# Fitting a nanobody to an Hsp90 activator homologue domain

How does a binder grip a surface that is rich in charge and comfortable in water? This site combines acidic helices with strands of mixed charge, and any polar group buried there needs a partner to replace the water it loses. The target is an Activator of Hsp90 ATPase homologue 1/2-like C-terminal domain-containing protein from Streptomycetaceae.

Target sequence: MDTVTLERRIAARPETVFGFLDDREKWLSWMGADGSFSFEPGGSYRTRVTGQSVASGRFITVDPHRRVVFSWGWESGPLLVPPGSSTIEITLAPTPEGTLLRLIHSGLPSTEACEAHAESWQHYVDRLATRAEGGDPGPDPWLRDGPENGRDPSAG

Starting nanobody: DVQLVESGGGLVQAGGSLRLSCAASGFTFGDYYTYWGRQAPGKGREWVSGISVNGLNTAYASSVKGRFTISRDNAKNTLYLQMNNLKPEDTALYYCARGNGGRLFFAYWGQGTQVTVSS

Co-folded model of the target and the binder:
Amino acid sequence: MDTVTLERRIAARPETVFGFLDDREKWLSWMGADGSFSFEPGGSYRTRVTGQSVASGRFITVDPHRRVVFSWGWESGPLLVPPGSSTIEITLAPTPEGTLLRLIHSGLPSTEACEAHAESWQHYVDRLATRAEGGDPGPDPWLRDGPENGRDPSAG
Amino acid sequence: DVQLVESGGGLVQAGGSLRLSCAASGFTFGDYYTYWGRQAPGKGREWVSGISVNGLNTAYASSVKGRFTISRDNAKNTLYLQMNNLKPEDTALYYCARGNGGRLFFAYWGQGTQVTVSS
Repeated sequence: MDTVTLERRIAARPETVFGFLDDREKWLSWMGADGSFSFEPGGSYRTRVTGQSVASGRFITVDPHRRVVFSWGWESGPLLVPPGSSTIEITLAPTPEGTLLRLIHSGLPSTEACEAHAESWQHYVDRLATRAEGGDPGPDPWLRDGPENGRDPSAG
Repeated sequence: DVQLVESGGGLVQAGGSLRLSCAASGFTFGDYYTYWGRQAPGKGREWVSGISVNGLNTAYASSVKGRFTISRDNAKNTLYLQMNNLKPEDTALYYCARGNGGRLFFAYWGQGTQVTVSS
């Protein structure tokens, strides 16, 4: 299996949700500690998602309020998903209650990569949804205790 | 101790339905991403479906999307998988798992419950 599909209903308009996908500070409010982003087709990005893990790629499609597509990979790590080797598509469809966000991560090389990214995207999309709905998801525990740090959040 | 105990498997004819349950104990269930996986005879492990801590984000493998529905009840510490329109290729040992912050090698999973779909 090389594709993960995630759907999330968000109680905010597509325009509001998209604002967290096309602005550096808003992007970093739900995912990552630092990064640079050129939010346009062909534009590069590089982001420190945890304190030790850097993801990078480039934007392929930036369709305001509707859709963003970008390549994705990790510059190091055990999952062997190098930059440029996978693709993320996020679509935003209006609903009576706000937005249906769909995230499709394709080109993943193994079941293990699918498992890790399914969990990771659930975590980050939940944070995105909270931000877009006007809430505060609090500090991201993964910035201090992320997968590369070897700590289980449940260990207390 | 972390424990995950699956139930609800069985023999069913193609086109039928089953509902799997996973009873969780030994940890704060509502704090963790949980998911279902399966392993068919002679094949590697396959991720099936996952659900966020609050139940609002669900994800599915393409092979089961539209037929399976994952849910959770945090008050009962239970994860569910409703399986409809079952096919012979869905025959597998189904197990639930607790995520571990993206750390694949330290995830906890149960012993599994067998689902067998006859043609």

All structures and binding effects described here come from computational prediction, not laboratory measurement. Numbering runs sequentially along each chain, without an antibody scheme. Each candidate changes the baseline, the best nanobody so far, and its changes carry forward only if it improves on that design.

## N to W at position 57

Does the candidate with W at position 57 outperform the starting baseline at binding?

Prediction: No, it underperforms. In the binder's CDR2 loop, N57 lies against target R8 and hydrogen bonds to it and to the backbone of target Q122. With tryptophan, no reliable binding arrangement emerges, which suggests that the large ring fits this polar spot poorly.

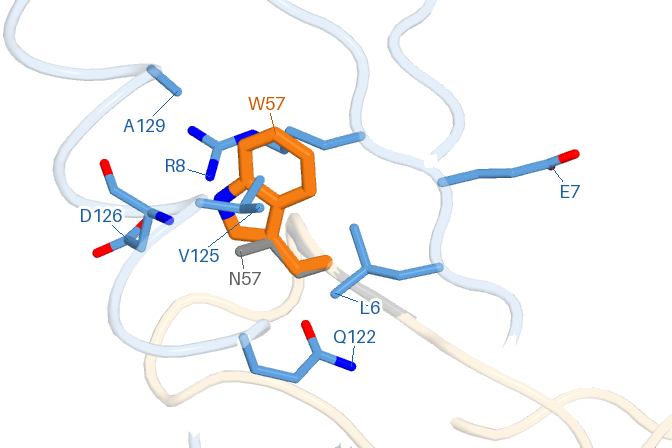
N to W at position 57, overlaid on the earlier pose, with the old side chain gray, the new one orange and target residues, including R8, Q122 and D126, blue. Dashes in these pictures mark polar contacts in a single prediction; some don't hold up in repeat predictions, and the text doesn't count them.

## F to G at position 105

Would F to G at position 105 make the nanobody bind any differently?

Prediction: Yes, it is expected to bind far more strongly, and G105 enters the baseline. Neither residue keeps steady contact with the target from this CDR3 position, so contacts do not explain the gain. Removing the ring may let the loop settle more favorably.

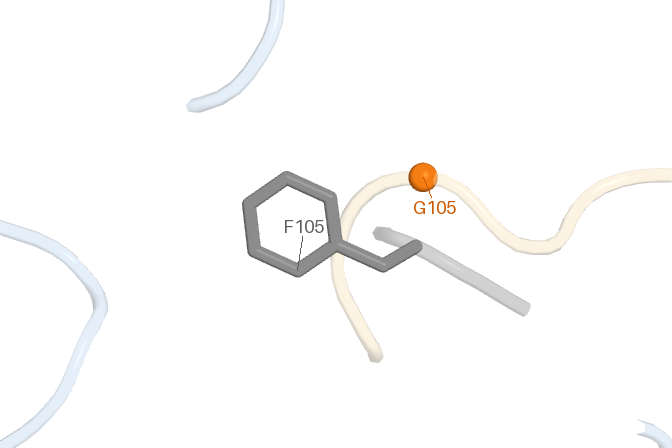
F to G at position 105, with no target residue near enough to be drawn.

## Y to N at position 33 and S to Q at position 52

Where does the candidate with N33 and Q52 stand relative to the baseline?

Prediction: Far behind it. In the baseline, Y33 of CDR1 rests on the target's helical A118, E119 and Q122, and S52 of CDR2 also meets Q122. The candidate cannot be placed with confidence. Lost ring packing or crowding by glutamine could be responsible, but the pair does not separate them.

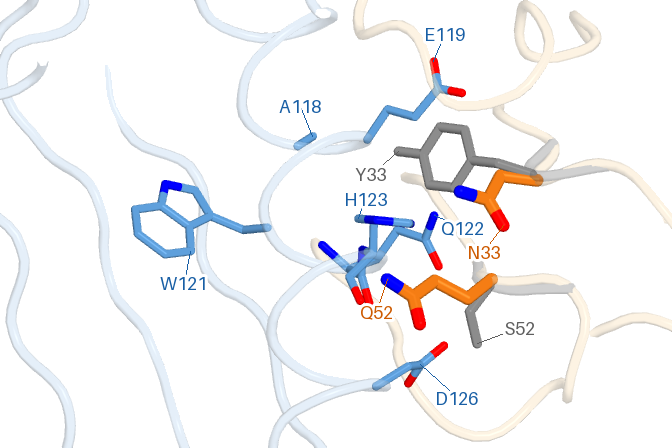
Y to N at position 33 and S to Q at position 52, overlaid on the earlier pose near target A118, E119 and Q122.

## N to D at position 100

Is N to D at position 100 likely to strengthen binding?

Prediction: No, it probably weakens it greatly. N100 in CDR3 hydrogen bonds through its backbone to target E119, whereas the aspartate candidate finds no dependable pose. The side chains are similar in size, so repulsion between the new negative charge and the acidic surface is a plausible cause.

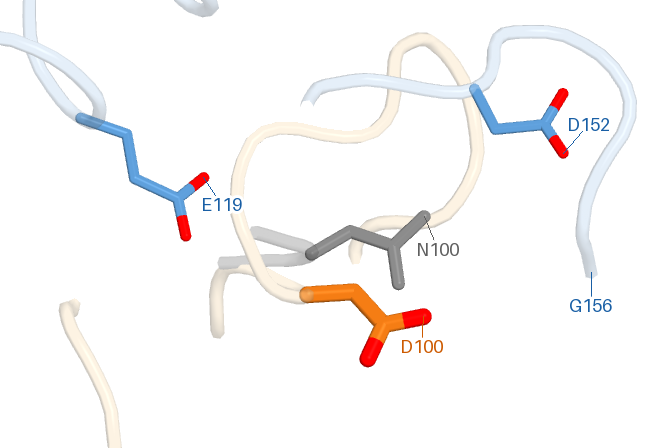
N to D at position 100, with target E119, D152 and G156.

## Y to R at position 33 and G to L at position 101

Is the candidate with R33 and L101 predicted to improve on the baseline?

Prediction: No, it is a large step backward. Binder Y33 covers part of the target helix, and the backbone of binder G101 bonds to target E119. After both changes, the docking is uncertain. Arginine might suit the acidic surroundings yet fail to replace the ring, or leucine might crowd the loop.

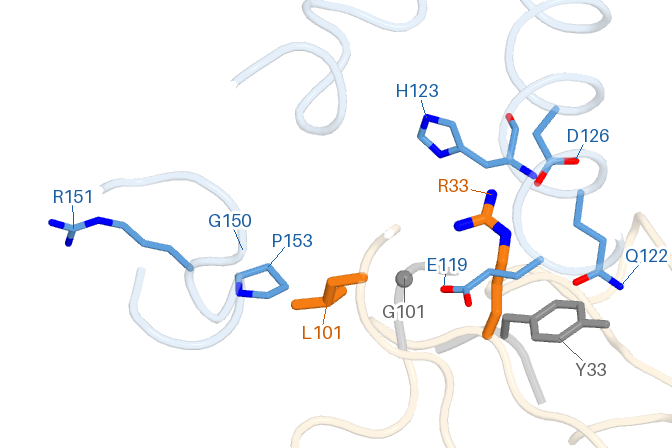
Y to R at position 33 and G to L at position 101, with target residues including E119, Q122 and R151.

## Y to V at position 33

Does Y to V at position 33 make a better, worse or equivalent binder?

Prediction: A far worse binder. Tyrosine's packing on target A118, E119 and Q122 gives way to a complex with no trustworthy geometry. Here position 33 changes alone, and the result suggests that a short hydrophobic side chain cannot stand in for the broad ring.

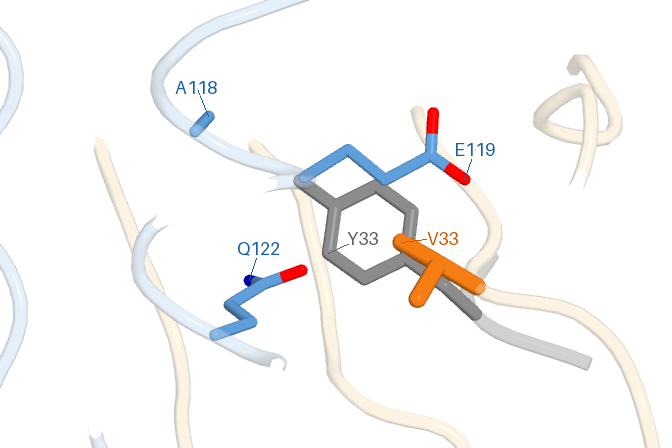
Y to V at position 33, with target A118, E119 and Q122.

## Y to T at position 33

Does the candidate with T at position 33 outperform the baseline?

Prediction: No, it underperforms by a wide margin. Threonine still touches target E119 but loses tyrosine's contacts with A118 and Q122. Keeping a hydroxyl evidently is not enough, and, as with valine, the likely shortcoming is reach across the helix.

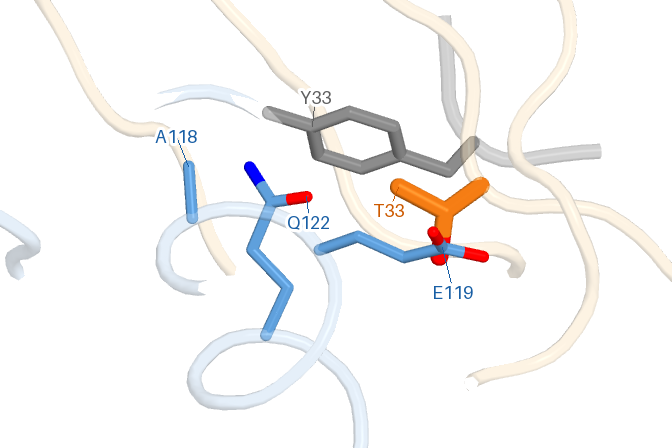
Y to T at position 33, with target A118, E119 and Q122.

## N to L at position 57

Would N to L at position 57 alter how the nanobody binds?

Prediction: Yes, it is modelled to bind more weakly. In the current baseline, N57 sits against target R8 and Q122 and hydrogen bonds to D126 and the Q122 backbone. Leucine touches all of these, plus target V125, but its side chain cannot hydrogen bond. The broader packing apparently does not repay that loss.

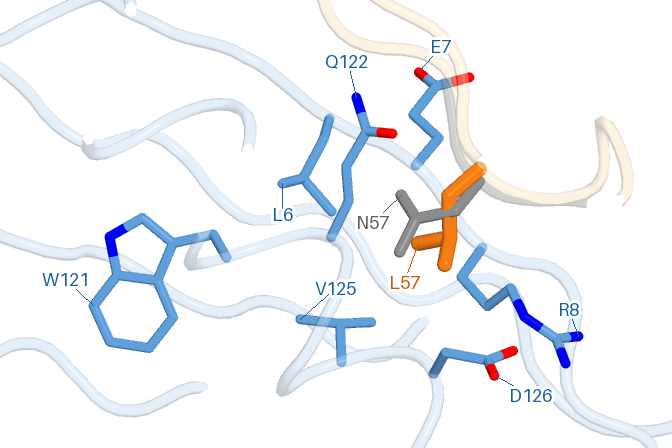
N to L at position 57, with target residues including R8, Q122, V125 and D126.

## S to L at position 52

Where does S to L at position 52 leave the candidate relative to the baseline?

Prediction: Far behind. Leucine touches target Q122 as serine does, but the nanobody shifts. Binder L56 and N57 lose their packing against target R8, and N57 loses its bond to the Q122 backbone. The extra bulk seems to push CDR2 out of place.

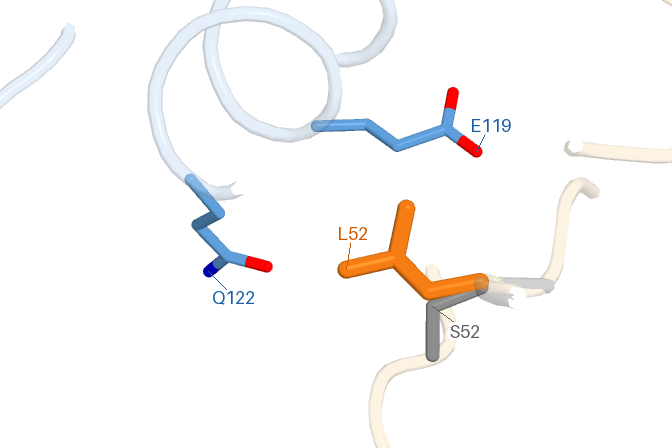
S to L at position 52, with the old binder overlaid on the new pose near target E119 and Q122.

## L to F at position 56

Is L to F at position 56 likely to tighten binding?

Prediction: No, it probably weakens it. Either side chain leans on target R8. Elsewhere, binder R45 gains packing against target T111, while binder E46 comes close to the similarly charged target D2. That repulsion may contribute, although the contacts at position 56 itself offer no explanation.

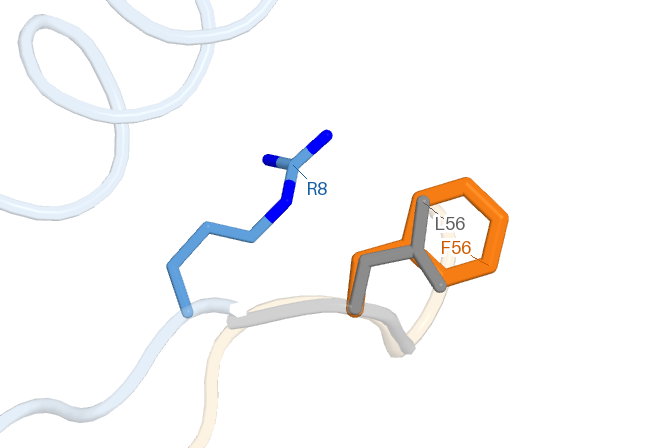
L to F at position 56, with target R8.

## Y to E at position 33 and G to Y at position 99

Is the candidate with E33 and Y99 expected to be an improvement?

Prediction: No, it is a long step backward. In the baseline, Y33 lies across the target helix and G99 only grazes target E119. The candidate has no convincing placement. Glutamate would bring negative charge toward E119, and tyrosine could crowd CDR3, but their separate effects are unknown.

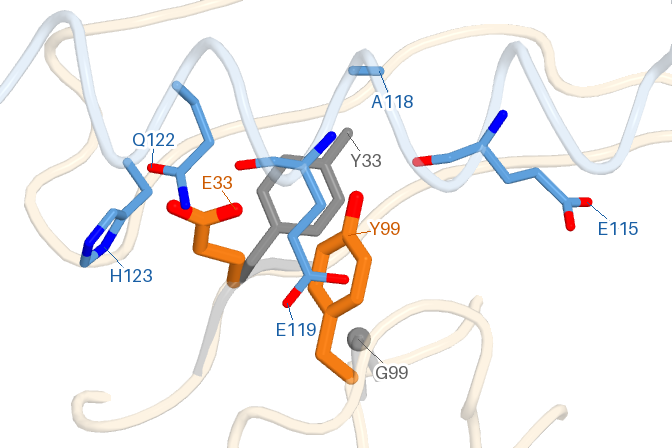
Y to E at position 33 and G to Y at position 99, overlaid on the earlier pose near target E115, E119 and Q122.

## F to Y at position 106

Is the binder better, worse or equivalent after F to Y at position 106?

Prediction: About equivalent, so the baseline keeps F106. Neither ring makes lasting contact with the target, and the added hydroxyl presumably has little to offer the interface.

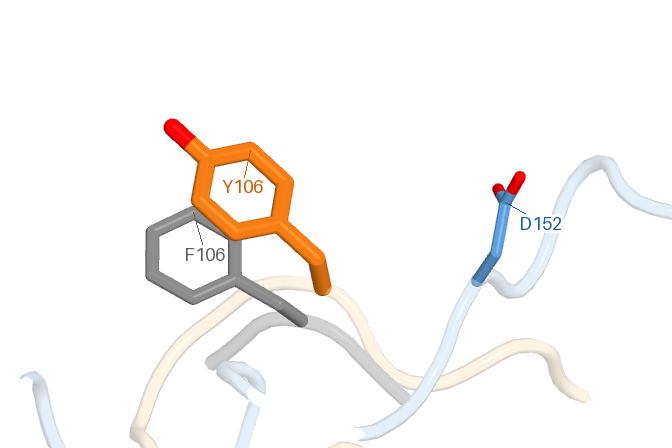
F to Y at position 106, with target D152.

## N to S at position 54 and T to F at position 58

Does the candidate with S54 and F58 outperform the baseline?

Prediction: Yes, it outperforms, and both changes carry forward. Binder N54 only brushes target R8 and D126, while serine hydrogen bonds to D126. Position 58 keeps its backbone pairing with target E7. Target Q122 also gains a bond to the backbone of binder N57 and packing from binder A59. This comparison alone cannot divide the credit.

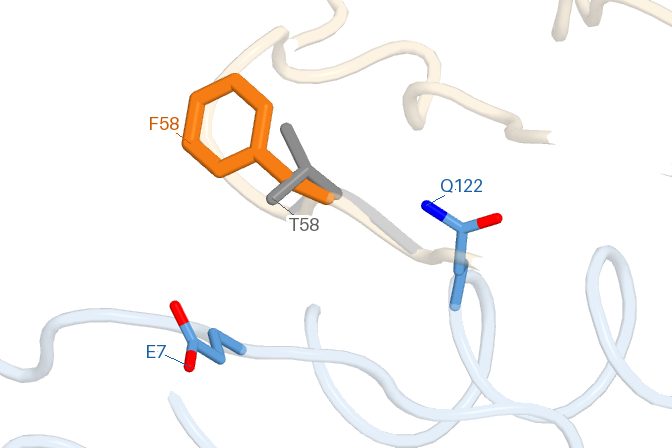
T to F at position 58, with target E7 and Q122.

## N to T at position 57

Would N to T at position 57 make any difference to binding?

Prediction: Yes, the computed binding is stronger, and T57 joins the baseline. Asparagine packs against target R8 and Q122 and bonds to Q122 and D126. Threonine instead nestles against target L6, R8 and V125 and bonds to R8 and D126. Unlike leucine or tryptophan, it offers a methyl group and a hydroxyl in a small volume, which may suit this partly polar spot.

Nearby, the backbones of binder V53 and S54 gain bonds to target Q122 and D126, respectively. Binder Y35 loses its packing on target E115, and binder G50 and A59 lose their contacts with Q122.

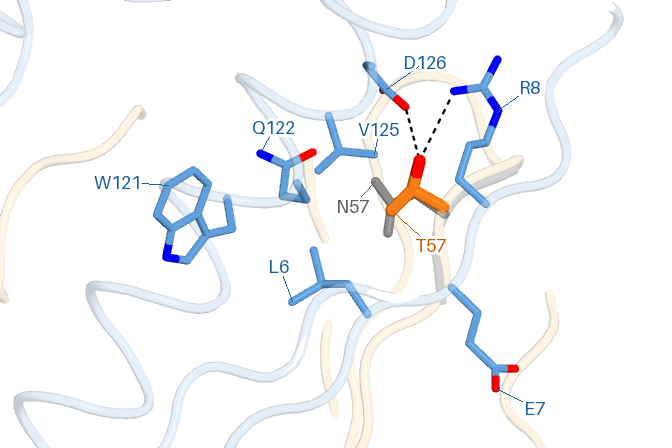
N to T at position 57, with target residues including L6, R8, V125 and D126.

## F to T at position 58

Where does the candidate with T restored at position 58 stand against the baseline?

Prediction: Behind it, so F58 stays. The backbone pairing with target E7 survives, and binder Y35, R45 and T57 gain packing on target E115, T111 and Q122, respectively. However, the backbone bonds from binder V53 and S54 disappear. This reversal isolates a benefit of phenylalanine in this background, perhaps an indirect one through the shape of CDR2.

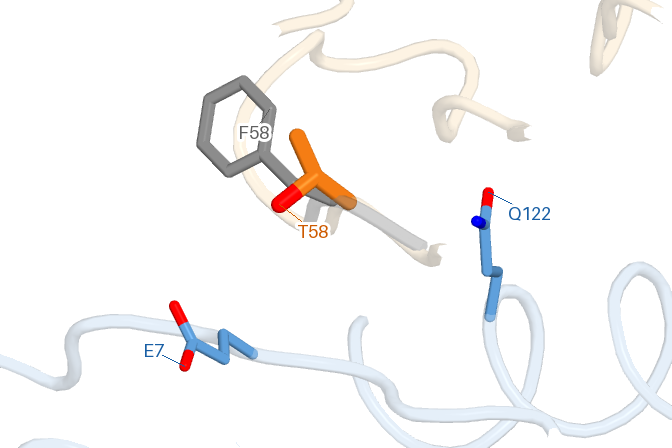
F to T at position 58, with target E7 and Q122.

## The resulting design

The best design combines N to S at position 54, N to T at position 57, T to F at position 58 and F to G at position 105. It is predicted to bind far better than the start, with a confidently modelled interface.

Final sequence: DVQLVESGGGLVQAGGSLRLSCAASGFTFGDYYTYWGRQAPGKGREWVSGISVSGLTFAYASSVKGRFTISRDNAKNTLYLQMNNLKPEDTALYYCARGNGGRLGFAYWGQGTQVTVSS

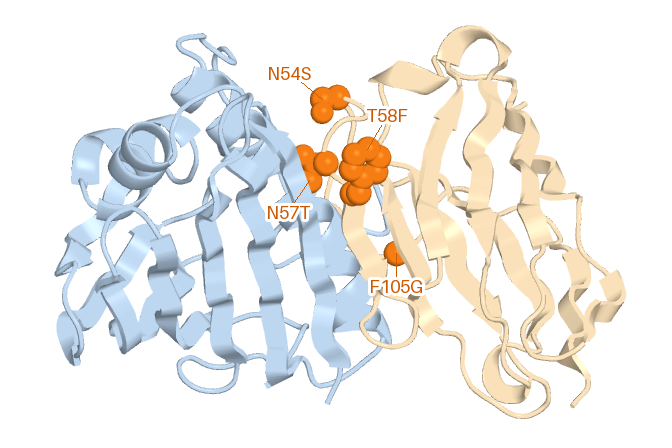
The whole final complex, with the target pale blue, the binder pale orange and the side chains that differ from the start as orange spheres.

## What does this target want from a binder?

The predictions favor a binder that meets much of this polar surface with its backbone. Binder F58, Y60 and S62 pair with the target strand at E7, T5 and T3, while the backbone of binder N100, G101 and G102 bonds to target E119. Binder R45 and K65 form salt bridges to target E115 and E7, and binder W47, R103 and L104 add packing, although these side chains are not varied here.

Among the varied positions, the predictions favor tyrosine's broad ring at 33, a small serine at 52, leucine at 56 and a compact, hydrogen-bonding threonine at 57. Serine at 54 joins S52 and T57 around target D126, though its own contribution is not isolated. Phenylalanine at 58 and glycine at 105 appear to help indirectly.

The changes to avoid are short replacements for Y33, bulk at 52, large or purely hydrophobic side chains at 57, phenylalanine at 56 and negative charge at 100. Keeping glycine at 99 and 101 is prudent, but less certain, because each is replaced only alongside Y33.